# Tuning a helical minibinder against an Hpt domain-containing protein

The target is an Hpt domain-containing protein from Desulfovibrionaceae, and the starting design is an 80-residue minibinder.

Target: MKMDKIIEIIDGDLAPIIPRFMDNSKRELEAMLQALEAGEYETLSRLGHNTKGAGFGYGFMGMGEIGRTIEQSAKENDEQACRTAADELRHYLECVEVQYQK

Starting design: MEEEEEEEEVEKISEKILRILRRFFKRLAKYDPDVDPDEVRNFLEQLIDIILEALGEAKNKKIRKRVEAYFGYLEEWLKN

A model of the two together, with the target as the first chain:
């Protein structure tokens, strides 16, 4: 089931860099899909790990949790779980709305 | 007089950047407690570059030098 509205509460001081962070995250998703199609699970796990850290650090909690799932699923070489989580990340990036906190 | 105003501006911008870095680290450590200190350092260094560029200060050596000097105490920040 897809959720159409995903809201993240973000540190307002980060506002100037959020557009770049979102663009970077979309590029990381493309790299994940390429790694998955190549069967490069160690690369995919590293990408998931980085998405987890960046997501939590910036305050995109949903992104951080999806990154954790990608990392764990890639360590298990579980293609189905990796693909499902990557599709979740795509949906997240398409639907997330940012609200800034003081 | 001009030099004093520049130093005040450098300090204000540097303090803002350090506040952002501390909050980033605290969130990262809270939600990913297994994160490696070297990885935290890498995240924060990248964040410094991104913030300076976004503020139009990418070439401001005074701000970068001041932020990097405080960054050398990163492990102490991690303990708080």
């Amino acid at each position: 089931m897809k959720m159409d509205k995903i809201i993240e509460i973000i540190d307002g001081d980060l506002a100037p860099i959020i557009p770049r962070f979102m663009d970077n995250s979309k590029r990381e998703l493309e790299a994940m899909l390429q790694a998955l199609e190549a069967g490069e699970y160690e690369t995919l796990s590293r990408l998931g790990h980085n998405t987890k850290g960046a997501g939590f650090g910036y305050g995109f909690m949903g992104m951080g949790e999806i990154g954790r799932t990608i990392e764990q699923s890639a360590k298990e070489n579980d293609e189905q779980a990796c693909r499902t989580a990557a599709d979740e990340l795509r949906h997240y990036l398409e639907c997330v709305e940012v609200q800034y906190q003081k | 007089m001009e030099e004093e105003e520049e130093e005040e501006e450098v300090e204000k911008i540097s303090e803002k950047i350090l506040r952002i870095l501390r909050r980033f680290f605290k969130r990262l450590a809270k939600y990913d407690p297994d994160v490696d200190p070297d990885e935290v350092r890498n995240f924060l260094e990248q964040l410094i570059d991104i913030i300076l560029e976004a503020l139009g200060e990418a070439k401001n050596k005074k701000i970068r030098k001041r932020v990097e000097a405080y960054f050398g105490y990163l492990e102490e920040w991690l303990k708080n």

The binder lays two helices against a mostly helical surface. On its helix 1, I20 touches target D13, R23 forms salt bridges with target D11 and D13, and F24, R27 and L28 cover target G53, G57 and Y58. Binder Y31 rests on target F56 and M61, and the loop residue D32 pairs with target K52. Along helix 2, binder E39, F43, L47, I50 and E53 meet target H49, G53/A54, Y58, I17 and R20, respectively.

All structures and binding changes here come from computation, not measurement. Each round mutates the parent sequence, meaning the best design so far, and is compared with it.

## Round 1: F24L

Suppose F24L were present. Would the design become a poorer binder?

Prediction: Yes, far poorer. In the parent, F24 on helix 1 lies against target G57 and Y58. With leucine, the complex cannot be modelled reliably. Glycine leaves the target's backbone exposed, and a flat ring probably covers it better than a smaller, branched side chain.

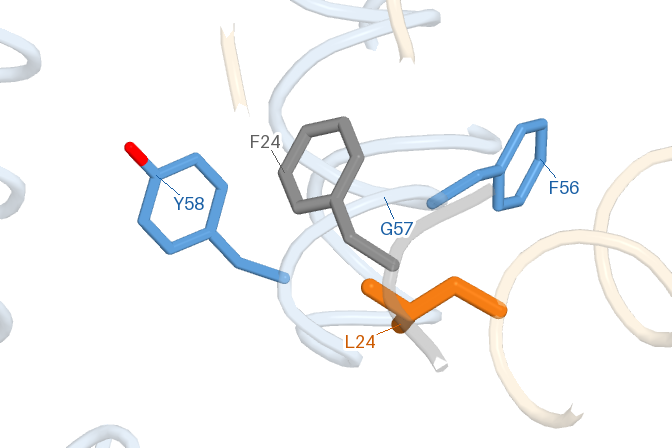
F24L near target F56, G57 and Y58, with the old side chain in gray, the new one in orange and target residues in blue. Each close-up shows one of several predicted models, with close polar atoms joined by dashes; the discussion ignores those that don't recur across predictions.

## Round 2: F24R+L47M

How does binding shift, if at all, with F24R+L47M?

Prediction: It shifts sharply downward. Binder F24 and L47 reach target Y58 from different helices, and the mutant has no dependable placement. Trading an aromatic ring for a charge is a plausible cause, but methionine's share cannot be separated out.

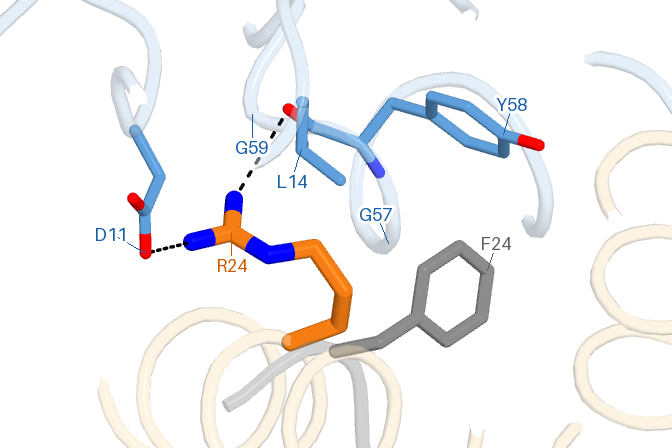
F24R with target L14, G57 and Y58.

## Round 3: R27L

Does the binder bind the target better with R27L?

Prediction: No, much worse. R27 on helix 1 leans on target G57 and hydrogen-bonds to its backbone. Leucine's side chain cannot donate that bond, which may be why no convincing complex emerges.

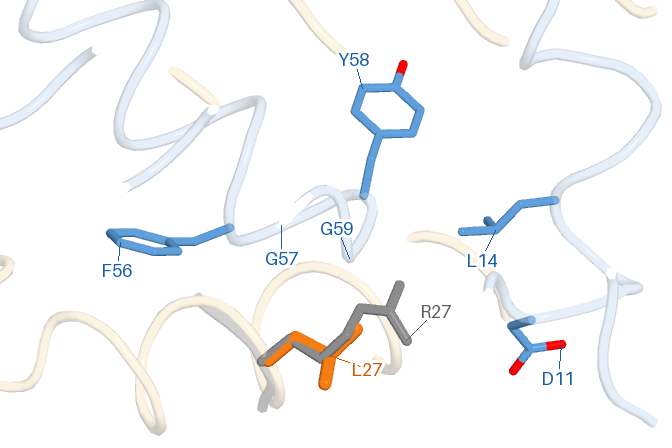
R27L with target F56, G57 and Y58.

## Round 4: L78M

What verdict would you give L78M for binding the target?

Prediction: Favourable; binding goes up. Position 78 lies on binder helix 3, and neither residue keeps in contact with the target, so the contacts do not explain the gain. Flexible methionine might settle better within the binder itself. L78M joins the parent sequence.

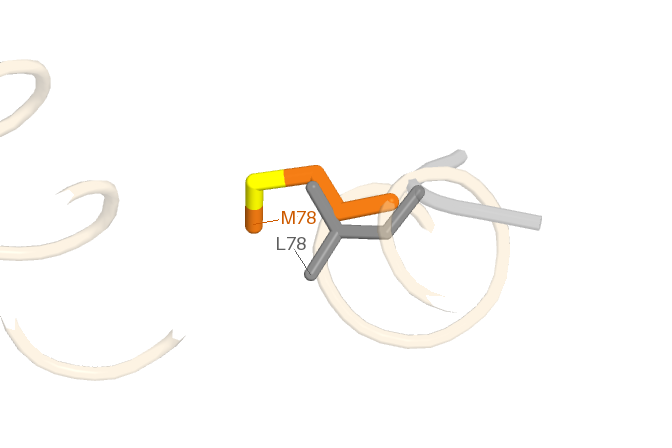
L78M, with no target residue close enough to draw.

## Round 5: I50A

Suppose the binder carried I50A. Would it bind more poorly?

Prediction: No, it binds better. I50 on helix 2 touches target I17 and R20, and alanine still reaches both. A methyl group seems sufficient here, and it may ease crowding while favouring the helix more than isoleucine does. I50A is carried forward alongside L78M.

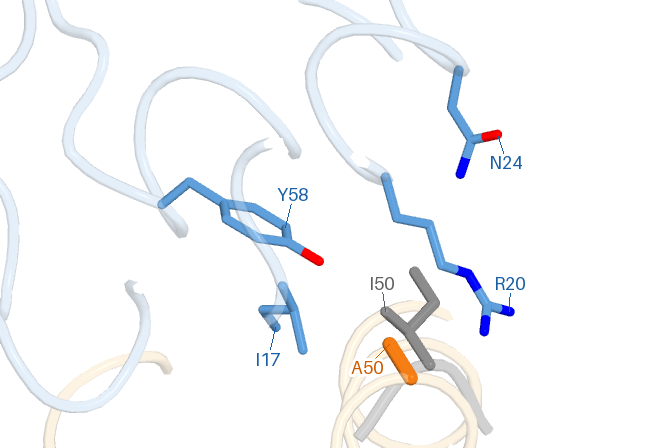
I50A with target I17, R20 and Y58.

## Round 6: R23F+E39D

Which way, if either, does R23F+E39D move binding?

Prediction: Steeply downward. In the parent, R23 pairs with target D11 and D13, while E39 hydrogen-bonds to target H49. The mutant's position on the target is uncertain. Aspartate preserves a charge whereas phenylalanine removes one, making R23F the likelier culprit, though this pair cannot establish that.

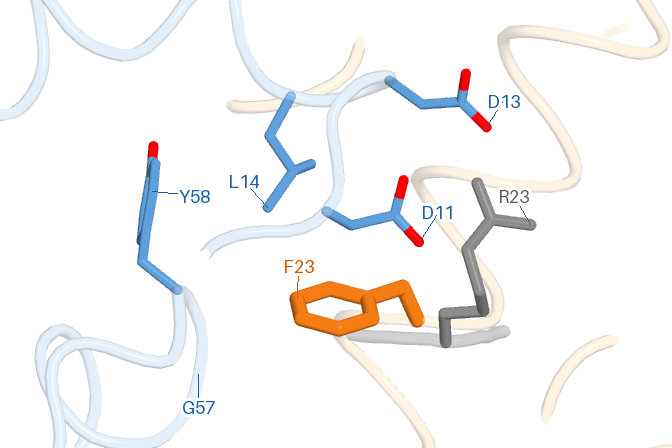
R23F with target D11, D13 and L14.

## Round 7: L47D

Is binding any better with L47D?

Prediction: No, far worse. L47 on helix 2 gives target Y58 a hydrophobic partner, and with aspartate no reliable binding arrangement appears. Pressing a carboxylate against that ring probably strips it of water with little in return.

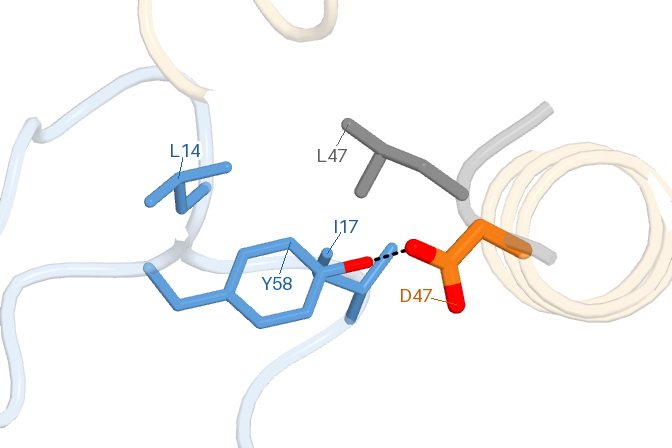
L47D with target L14, I17 and Y58.

## Round 8: L28Y

What is the verdict on L28Y?

Prediction: Unfavourable; binding goes down. L28 on helix 1 sits against target G53, and tyrosine keeps that contact while extending to target G57. Touching more of the target need not mean fitting it better: the ring may be too bulky where the helices approach so closely.

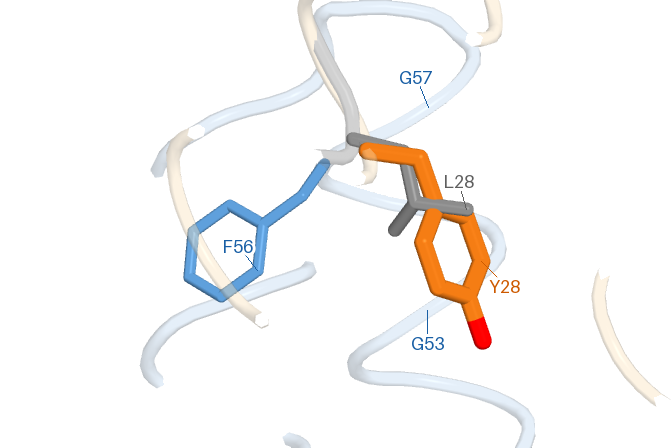
L28Y with target G53, F56 and G57.

## Round 9: R23Y

Suppose R23Y were introduced. Would binding suffer?

Prediction: Yes, severely. Tyrosine touches target D11 but loses arginine's salt bridges to D11 and D13. Binder R19 takes over those pairings, and binder R27 moves its hydrogen bond from the backbone of target G57 to that of F56. A positive charge nearby apparently cannot stand in for one at position 23.

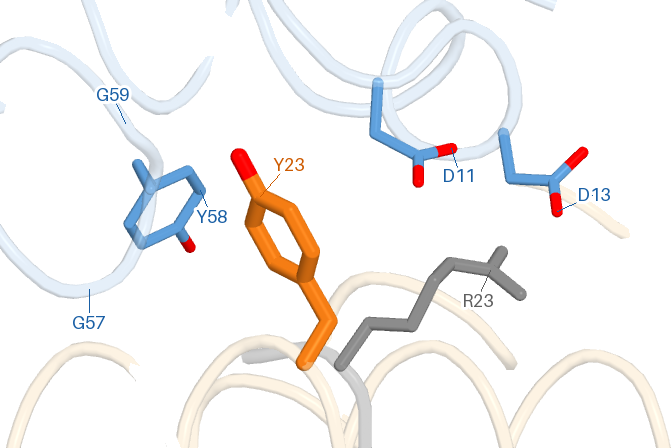
R23Y with target D11, D13 and G57.

## Round 10: F24L+L28I

What shift in binding, if any, comes with F24L+L28I?

Prediction: A large drop. These helix 1 residues normally cover target G53, G57 and Y58, and the mutant cannot be placed with confidence. F24L did similar damage alone, so isoleucine offers no rescue, and its own effect remains unknown.

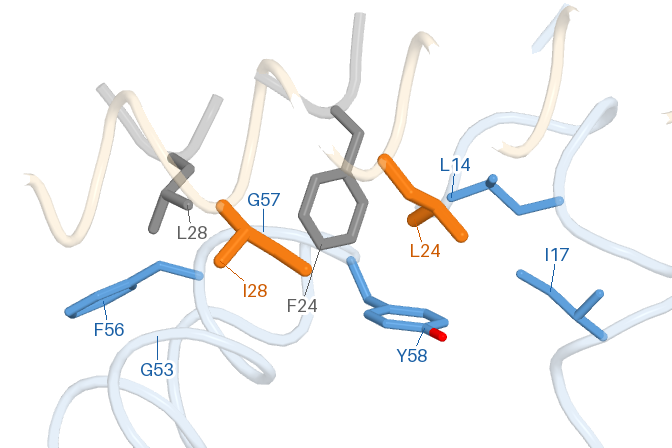
F24L+L28I with target G53, G57 and Y58.

## Round 11: Y31M+E39M

Does the binder do better with Y31M+E39M?

Prediction: No, about the same. M31 rests on target F56 and M61 as tyrosine did, and its backbone hydrogen-bonds to target R68. M39 still touches target H49 but gives up glutamate's hydrogen bond, while binder D36 gains one to that histidine. Retained packing and a substitute polar partner may explain the tolerance. The parent sequence stays unchanged.

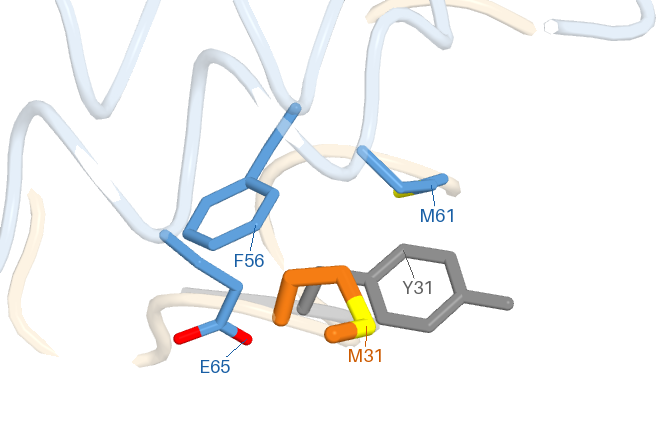
Y31M with target F56, M61 and E65.

## Round 12: R23K

How would you judge R23K for binding?

Prediction: Unfavourable; binding falls. Lysine holds the salt bridge to target D11 but lets go of D13, which pairs with binder R19 instead. Keeping the charge seems to soften the loss relative to tyrosine, yet arginine's broad guanidinium group appears better at spanning both aspartates.

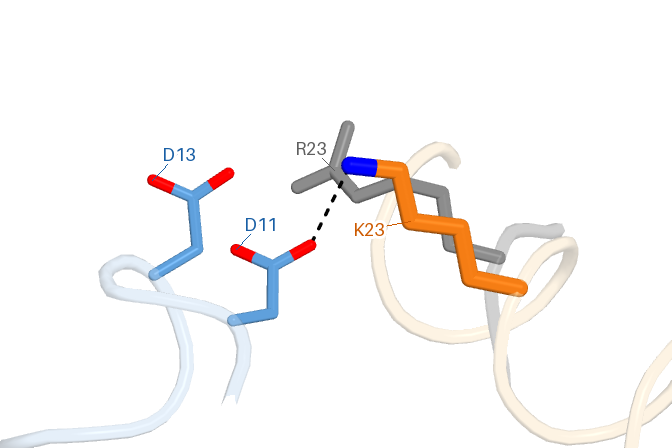
R23K with target D11 and D13.

## Round 13: R23E+L28F

Suppose R23E+L28F were present. Would this be a weaker binder?

Prediction: Yes, much weaker. E23 has no lasting contact with the target, leaving target D11 and D13 to binder R19. F28 meets target G53 as leucine did. Repulsion between acids is a likely cause, but added bulk at position 28 could also contribute.

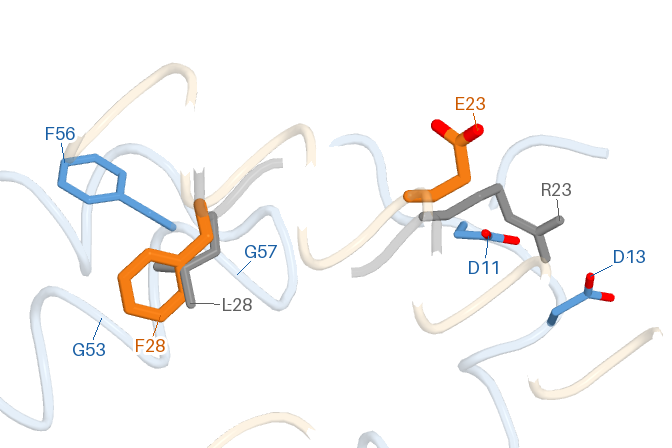
R23E+L28F with target D11, D13 and G53.

## Round 14: F24I+R27F

Can you tell how binding changes with F24I+R27F?

Prediction: It declines sharply. The pair removes both the ring lying on target G57 and Y58 and the arginine bonded to the G57 backbone, and no trustworthy complex results. Each position has already proved sensitive alone, so either mutation could be responsible.

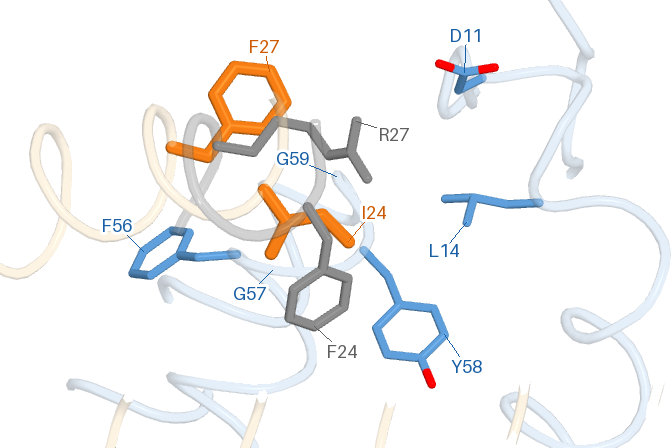
F24I+R27F with target F56, G57 and Y58.

## Round 15: L28F+L47E

Does L28F+L47E improve binding?

Prediction: No, it is far worse. F28 extends from target G53 to G57, and E47 adds a hydrogen bond to target Y58 while still lying against it. Binder helix 1 picks up contacts with target D11, D13 and L14, but helix 2 loses its hold: F43 leaves target G53, A50 leaves target I17, and E53 loses its salt bridge to target R20. Bulk, charge or both may be tilting the binder.

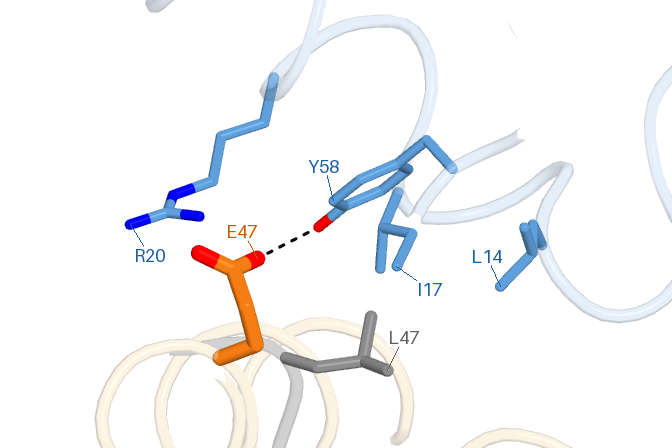
L47E with target I17, R20 and Y58.

## Round 16: L18I+E39D

What verdict does L18I+E39D earn?

Prediction: Favourable; binding rises. Position 18 on helix 1 has no stable target contact before or after, and D39 touches and hydrogen-bonds to target H49 just as glutamate did. The contacts leave the gain unexplained, and neither mutation can take sole credit. Aspartate's acceptance here does strengthen the case against R23F in round 6. Both mutations enter the parent sequence.

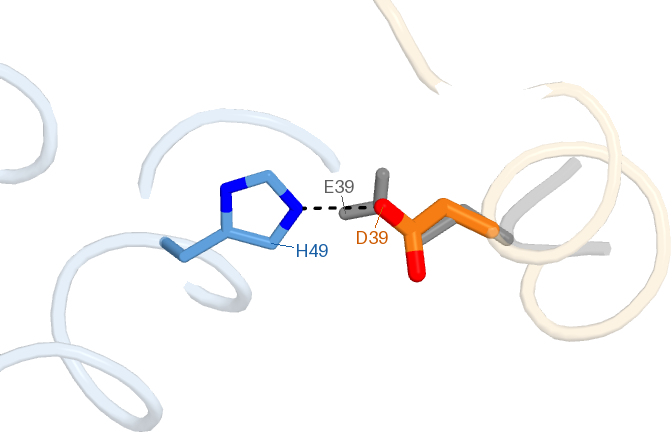
E39D with target H49.

## Round 17: E15D

Suppose E15D were added. Would the binder be poorer for it?

Prediction: No, about as good as before. Neither acid at this helix 1 position makes sustained contact with the target, so shortening the side chain while keeping its charge plausibly changes little. The parent sequence keeps E15.

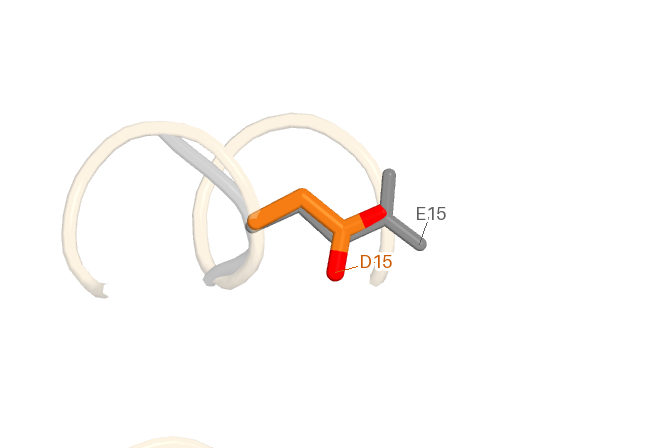
E15D, with no target residue close enough to draw.

## Round 18: K16A

Does binding shift with K16A, and in which direction?

Prediction: It shifts a long way down. K16 on helix 1 only grazes target D13. Alanine loses that touch, while binder R27 gains packing against target G57. Such small contact changes hardly explain the drop, though lysine may supply longer-range attraction to the target's acidic patch.

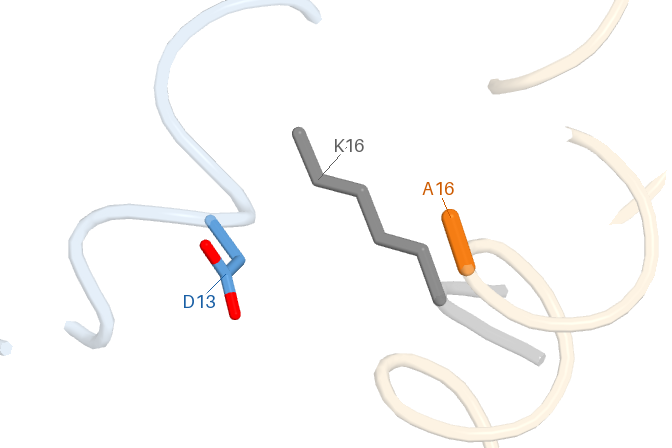
K16A with target D13.

## The resulting design

The best design is the one from round 16, carrying L18I+E39D+I50A+L78M. It is predicted to bind far better than the starting design, with a confidently modelled interface.

Final design: MEEEEEEEEVEKISEKIIRILRRFFKRLAKYDPDVDPDDVRNFLEQLIDAILEALGEAKNKKIRKRVEAYFGYLEEWMKN

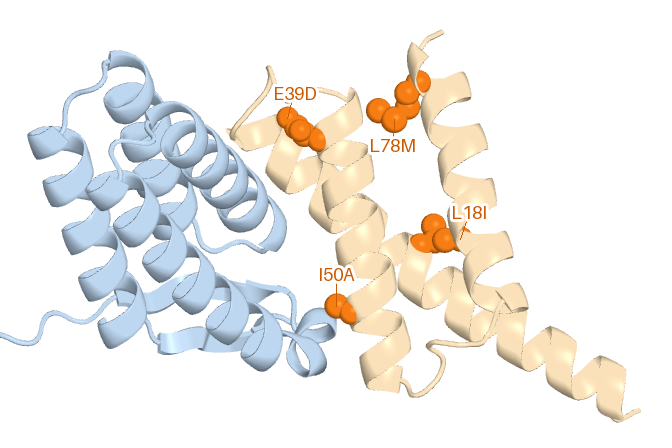
The whole final complex, with the target in pale blue, the binder in pale orange and side chains that differ from the start as orange spheres.

## What this target wants from a binder

The predictions favour a hydrophobic centre over target G53, G57 and Y58, with phenylalanine at binder position 24 and leucine at 28 and 47. Binder R27 adds a hydrogen bond to the target's G57 backbone. Aliphatic replacements at 24 or 27, rings at 28 and acids at 47 are best avoided.

Facing target D11 and D13, they favour arginine at binder position 23, where even lysine falls short, with K16 retained nearby. Against target I17 and R20, a small alanine at binder position 50 is preferred to isoleucine.

Binder positions 31 and 39 look more forgiving, since they accept methionine together, and the best design uses tyrosine and aspartate there. Binder I20, D32, F43 and E53 complete the modelled interface but were never varied. Away from the target, the predictions also favour M78, and I18 in combination with D39, for reasons the contacts do not reveal.